Researcher: The target is an antibiotic biosynthesis monooxygenase from a Myxococcales bacterium, and the binder is a nanobody.

Target sequence: MSTTNHHVQVIARLQVQPDKVEPMLDLMTRLSESSKAAPGNVRFDVLQCDGDPTAFVTHETWANAAAADAHMGSGYVGQALAALGTMLAAEPAIVRYTQIA

Starting nanobody: QVQLQESGGGSVQPGGSLTLSCAASGYTSTIAKMGWFRQAPGKENEGVAAIGGVLGTTTYADSVKGRFTISRDNAKDTVYLRMNSLKPEDTAIYYCASKRLGRSPGEEYDYWGQGTQVTVSS

Numbering runs sequentially along each chain, with no antibody scheme. How does the design sit?

Modeller: All structures and outcomes here are computed, not measured. In the nanobody's CDR2, the backbone from V54 to T57 hydrogen-bonds to the target's E91, while L55 lies against G85, L88, A90 and E91. In CDR3, R100 forms a salt bridge with the target's D69, L101 contacts M72, L81 and I94, and G102 makes backbone hydrogen bonds to the strand at I94 and R96. CDR1's T30 rests on the target's helix at M72.

Researcher: Is G52R, in CDR2, a downgrade from the starting design?

Modeller: Yes, a predicted downgrade. G52 only grazes the target's E91, and with arginine no reliable binding pose emerges. An opposite charge might seem attractive there, but the long side chain probably lacks room.

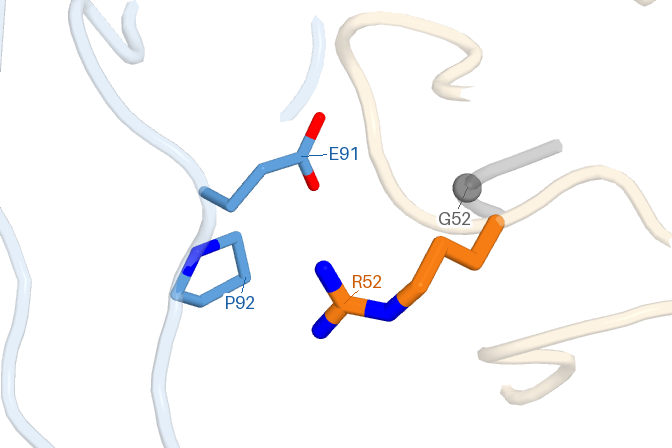
G52R near the target's E91 and P92, with the old side chain gray, the new one orange and target residues blue. Only one of the repeated predictions is pictured each time, with dashes for its possible hydrogen bonds; the discussion ignores those that don't recur across predictions.

Researcher: Is the mutant with L55I and G102L better, worse or tied?

Modeller: Better, by prediction, and it becomes the working design. I55 keeps leucine's contacts. L102 gives up glycine's backbone hydrogen bonds but nestles against the target's V10, A68, M72, I94 and R96. The binder's V54 also reaches L84 and R103 gains a backbone bond to R96, while T57 loses its side-chain hold on E91. Filling a largely hydrophobic patch plausibly helps, though neither substitution is tested alone.

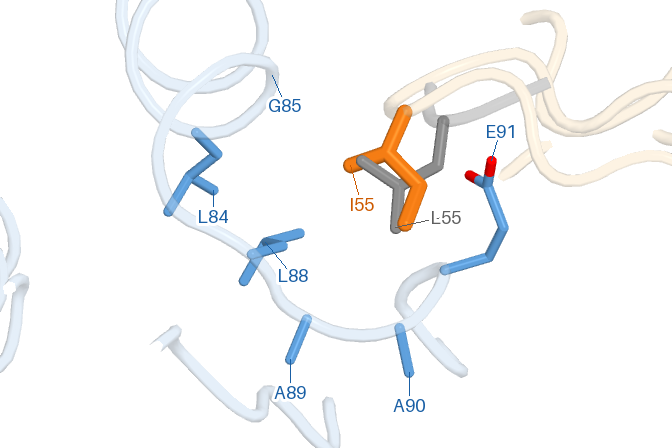
L55I beside the target's L84, G85, L88, A90 and E91.

Researcher: Is R103W, in CDR3, positive, negative or null for affinity?

Modeller: Null in the predictions, so R103 stays. Arginine pairs its backbone with the target's I94 and R96, and tryptophan keeps only the I94 pairing. This position seems to work through its main chain, and the ring finds no new packing.

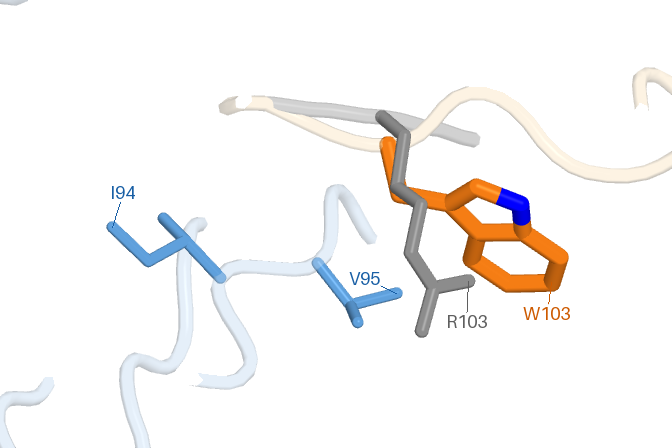
R103W beside the target's I94 and V95.

Researcher: Does G56N improve, impair or maintain binding?

Modeller: It is expected to maintain it, and is not adopted. Asparagine preserves glycine's backbone hydrogen bond to the target's E91. The binder's P105 loses contact with V95, at no evident cost.

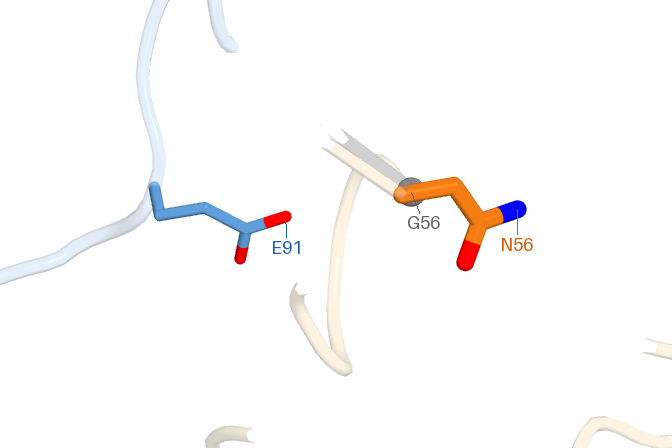
G56N beside the target's E91.

Researcher: Is V54R a favourable change?

Modeller: No, it is predicted to be strongly unfavourable. V54 sits against the target's L84 and P92, with its backbone bonded to E91. The arginine mutant has no dependable pose, probably because a long, charged side chain cannot settle into that small hydrophobic space.

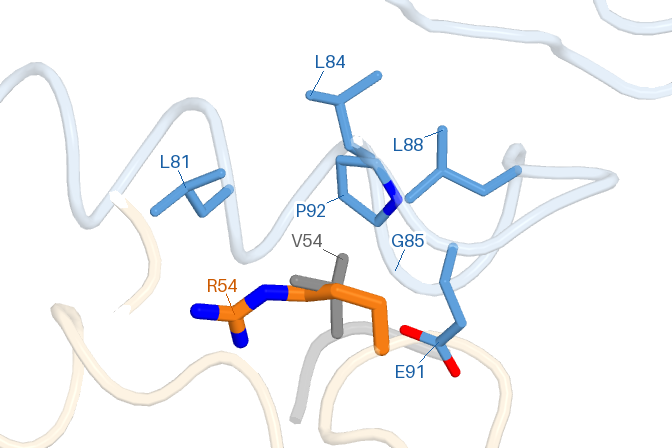
V54R among the target's L81, L84, L88, E91 and P92.

Researcher: Would you class S29K, in CDR1, as affinity-enhancing, affinity-reducing or neutral?

Modeller: Neutral, as modelled, so serine stays. It brushes the target's G73 and L81, and lysine just as lightly brushes G78 and L81, finding no charged partner. The binder's P105 again leaves V95.

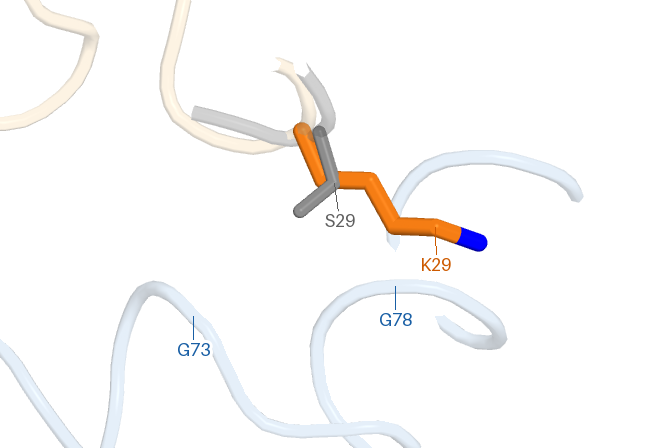
S29K near the target's G73 and G78.

Researcher: Is G56Q a step down from the working design?

Modeller: Yes, a predicted step down. Q56 retains the backbone bond to the target's E91, but neighbouring T57 loses its own, and P105 leaves V95. Since asparagine is tolerated despite the same P105 loss, the longer glutamine may be unsettling the loop around E91.

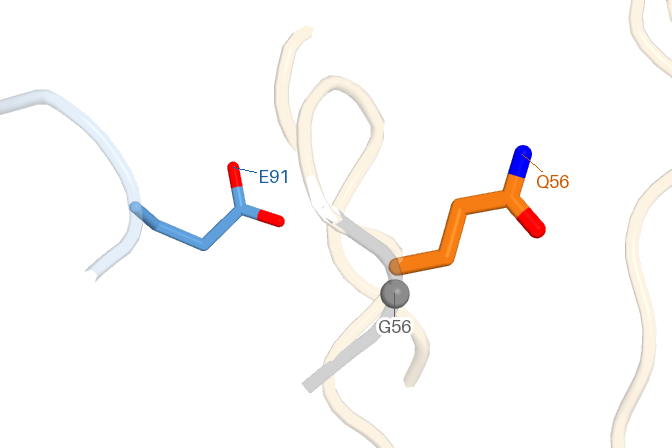
G56Q beside the target's E91.

Researcher: How would you tag S29N: better, worse or a tie?

Modeller: A predicted tie, and it is not kept. Asparagine skims more of the target than serine, adding M72, S74 and G78, but every touch is faint. Like lysine, it seems too peripheral to matter.

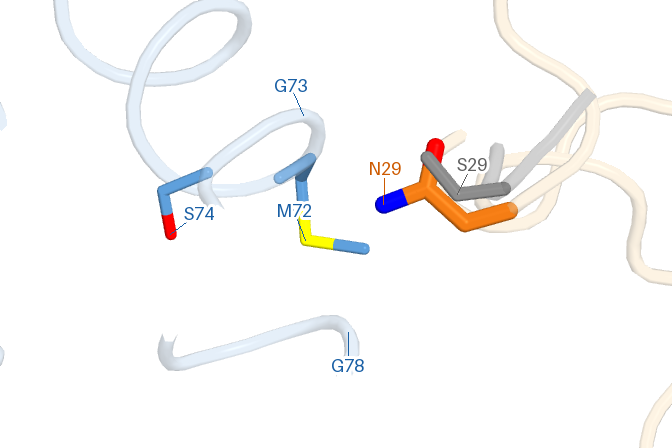
S29N near the target's M72, G73, S74 and G78.

Researcher: How do you rate S104G, in CDR3, for affinity?

Modeller: Most likely null, going by the prediction, so S104 remains. Serine only just reaches the target's R96, and glycine makes no consistent contact. The binder's P105 also drops V95, which suggests this stretch contributes little.

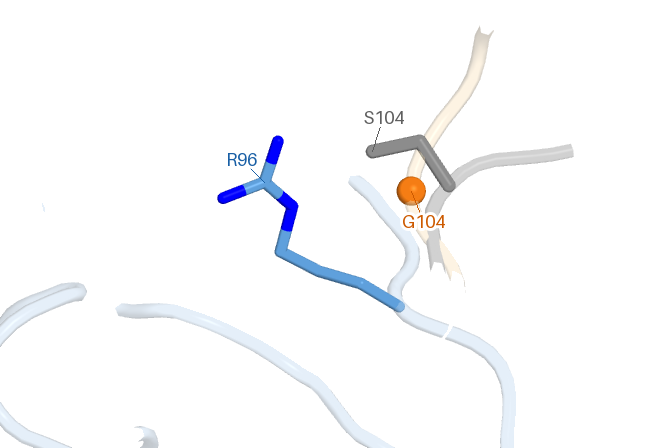
S104G near the target's R96.

Researcher: What is your estimate for G53T, in CDR2?

Modeller: It is predicted to improve binding and joins the working design. Threonine, like glycine, hardly meets the target's E91. However, the binder's T57 regains its side-chain hydrogen bond and packing with E91. The benefit may be indirect, with threonine steadying a loop that glycine leaves flexible.

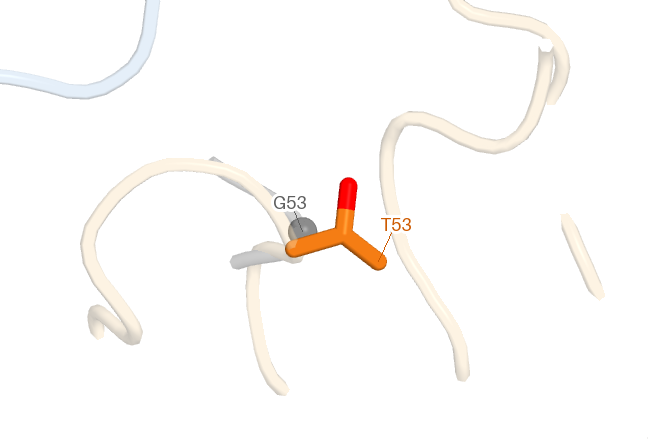
G53T, with no target residue close enough to be drawn.

Researcher: Do T53K and R100G together favour binding?

Modeller: No, the pair is computed to be unfavourable. K53 stays as marginal to the target's E91 as threonine, while G100 forfeits the salt bridge to D69. The binder's T57 also loses its side-chain bond to E91, and L102 comes off I94. The missing salt bridge is a natural suspect, but the two effects cannot be separated.

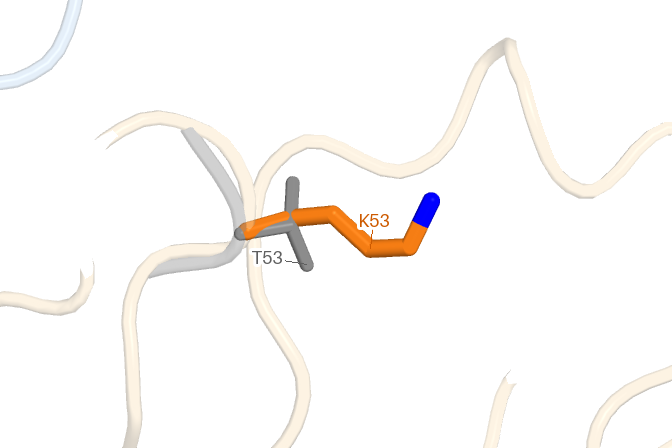
T53K, with no target residue near enough to be shown.

Researcher: How would you classify the mutant with S29W and I55Y?

Modeller: Strongly affinity-reducing, in the prediction. Beforehand S29 is marginal, whereas I55 fits against the target's G85, L88, A90 and E91. With both aromatics, no credible pose is found. Tyrosine may be too bulky for that site, though tryptophan could also be responsible.

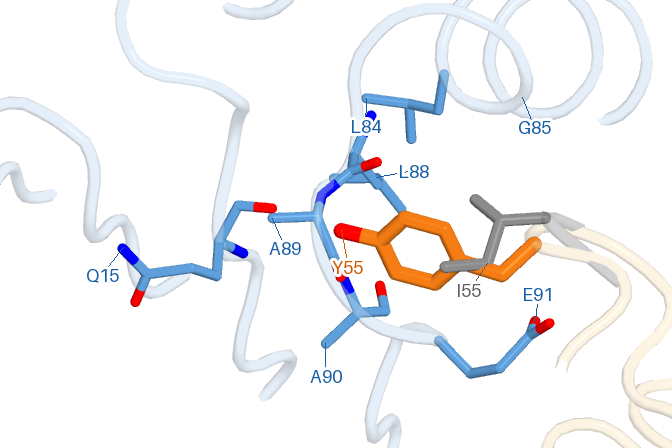
I55Y overlaid on the working design's pose, near the target's Q15, L84, G85, L88, A90 and E91.

Researcher: Should L101Y, in CDR3, count as a downgrade?

Modeller: No, it is a predicted upgrade and is carried forward. Tyrosine keeps leucine's contacts with the target's M72 and I94 and trades L81 for P92. Aromatic rings often stack well against proline, which may explain the gain. It comes despite losses: T57's side-chain bond to E91, L102's contact with R96 and R103's backbone pairing with I94.

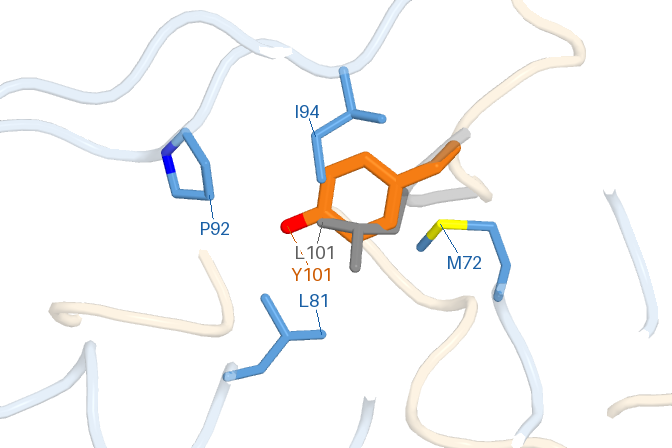
L101Y among the target's M72, L81, P92 and I94.

Researcher: Is V54L better, worse or level?

Modeller: Worse, as computed. Leucine keeps the target's P92 and the backbone bond to E91, but contacts L81 instead of L84. The binder's I55 comes away from G85, and T30 from M72. Even a slightly larger hydrophobic residue seems to displace other parts of the interface.

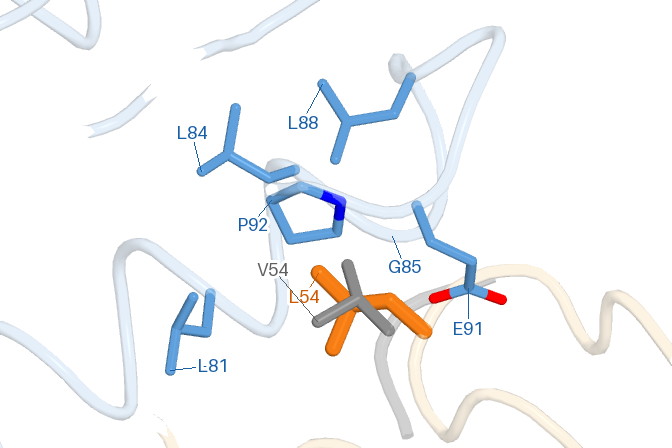
V54L among the target's L81, L84, G85, L88 and P92.

Researcher: Is T53P positive, negative or null?

Modeller: Strongly negative for predicted affinity. Proline presses on the target's E91, which threonine scarcely reaches, and the binder's I31 and V54 pick up L81 and L88. But L102 loses V10 and A68, and T30 loses M72. Proline's rigid backbone may shift the nanobody's seating, exchanging useful contacts for poorer ones.

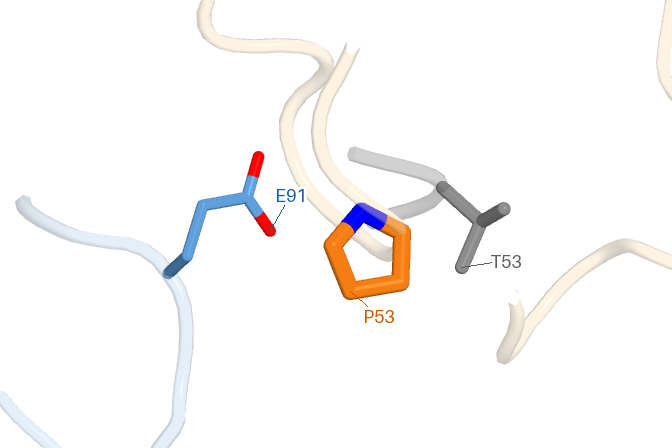
T53P beside the target's E91.

Researcher: Does I55N improve binding, impair it or leave it unchanged?

Modeller: It is expected to impair it severely. Asparagine retains the target's A90 and E91, backbone bond included, but loses G85 and L88. The binder's T57 stops resting on E91, and V54 gains L81. A polar amide is probably a poor replacement for isoleucine on this nonpolar surface.

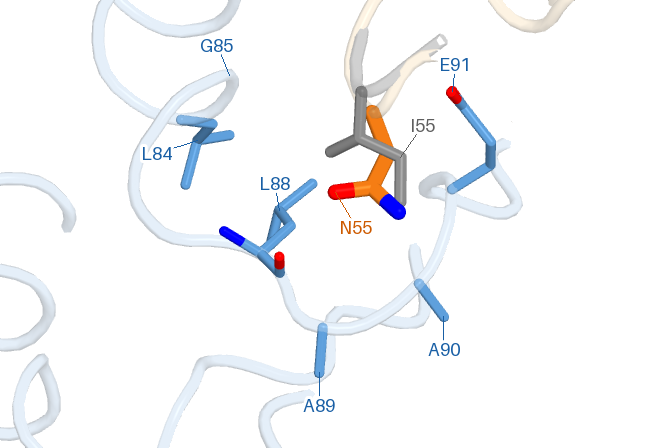
I55N near the target's L84, G85, L88, A90 and E91.

Researcher: Is I55Q favourable?

Modeller: No, the prediction is strongly unfavourable. Glutamine keeps the target's L88, A90 and E91 and even adds a hydrogen bond to L88's backbone. Yet it loses G85, and the binder's V54 loses L84. The new bond apparently cannot repay the loss of a snug hydrophobic fit.

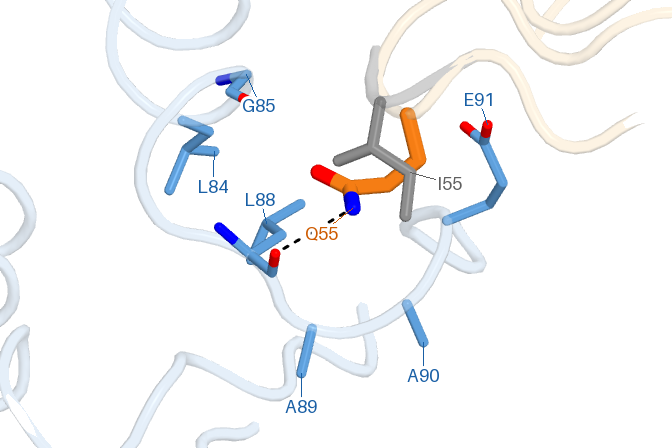
I55Q beside the target's L84, G85, L88, A90 and E91.

Researcher: Which class does the mutant with I55V and Y101V fall into?

Modeller: Strongly affinity-reducing, as modelled. V55 holds the target's L88 and E91 but no longer reaches G85 or A90, and V101 holds M72 and I94 but not P92. The binder's T57 recovers its side-chain bond to E91, to no avail. Both valines probably underfill their sites, though their shares of the loss are unknown.

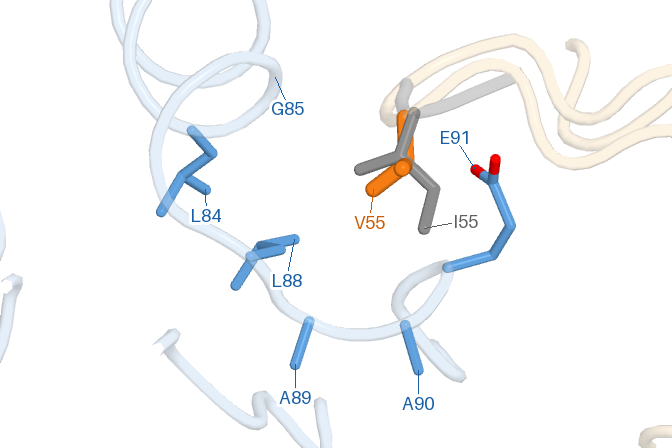
I55V near the target's L84, G85, L88, A90 and E91.

Researcher: Which design is best overall?

Modeller: The one carrying G53T, L55I, L101Y and G102L. It is predicted to bind far better than the start, with moderate confidence in the interface. In its final model, the binder's S29 also hydrogen-bonds to the backbone of the target's M72, and L102 contacts V95.

Final sequence: QVQLQESGGGSVQPGGSLTLSCAASGYTSTIAKMGWFRQAPGKENEGVAAIGTVIGTTTYADSVKGRFTISRDNAKDTVYLRMNSLKPEDTAIYYCASKRYLRSPGEEYDYWGQGTQVTVSS

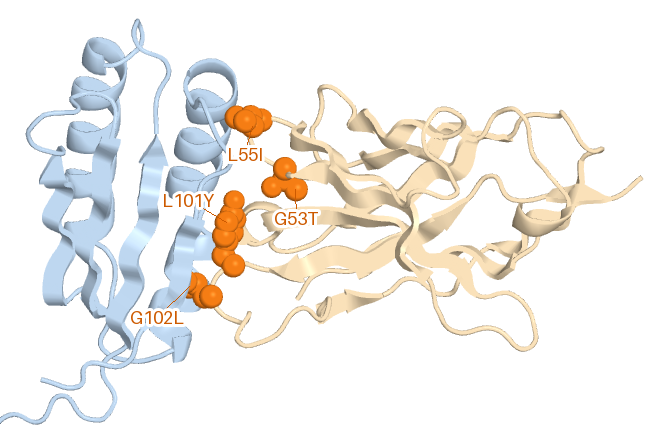
The whole final complex, with the target pale blue, the binder pale orange and side chains that differ from the start as orange spheres.

Researcher: What does this target want from a binder?

Modeller: The predictions favour well-fitted hydrophobic side chains at two neighbouring sites. At the first, the binder's CDR2 backbone bonds to the target's E91, with compact valine at 54 against L84 and P92, and isoleucine at 55 spanning G85, L88 and A90. Threonine at 53 appears to support this loop. At the second, CDR3 offers tyrosine at 101 to M72, P92 and I94, and leucine at 102 to the patch around V10, A68 and M72. R100's salt bridge to D69 looks worth keeping, although it is never removed alone.

The predictions argue against arginine at binder position 52, proline at 53, larger residues at 54, polar amides at 55 and glutamine at 56. The single substitutions at 29, 103 and 104 make little difference. Extra hydrogen bonds are a poor guide here, as every mutant that pulls position 55 off the target's G85 is predicted to bind less well, even when it gains one.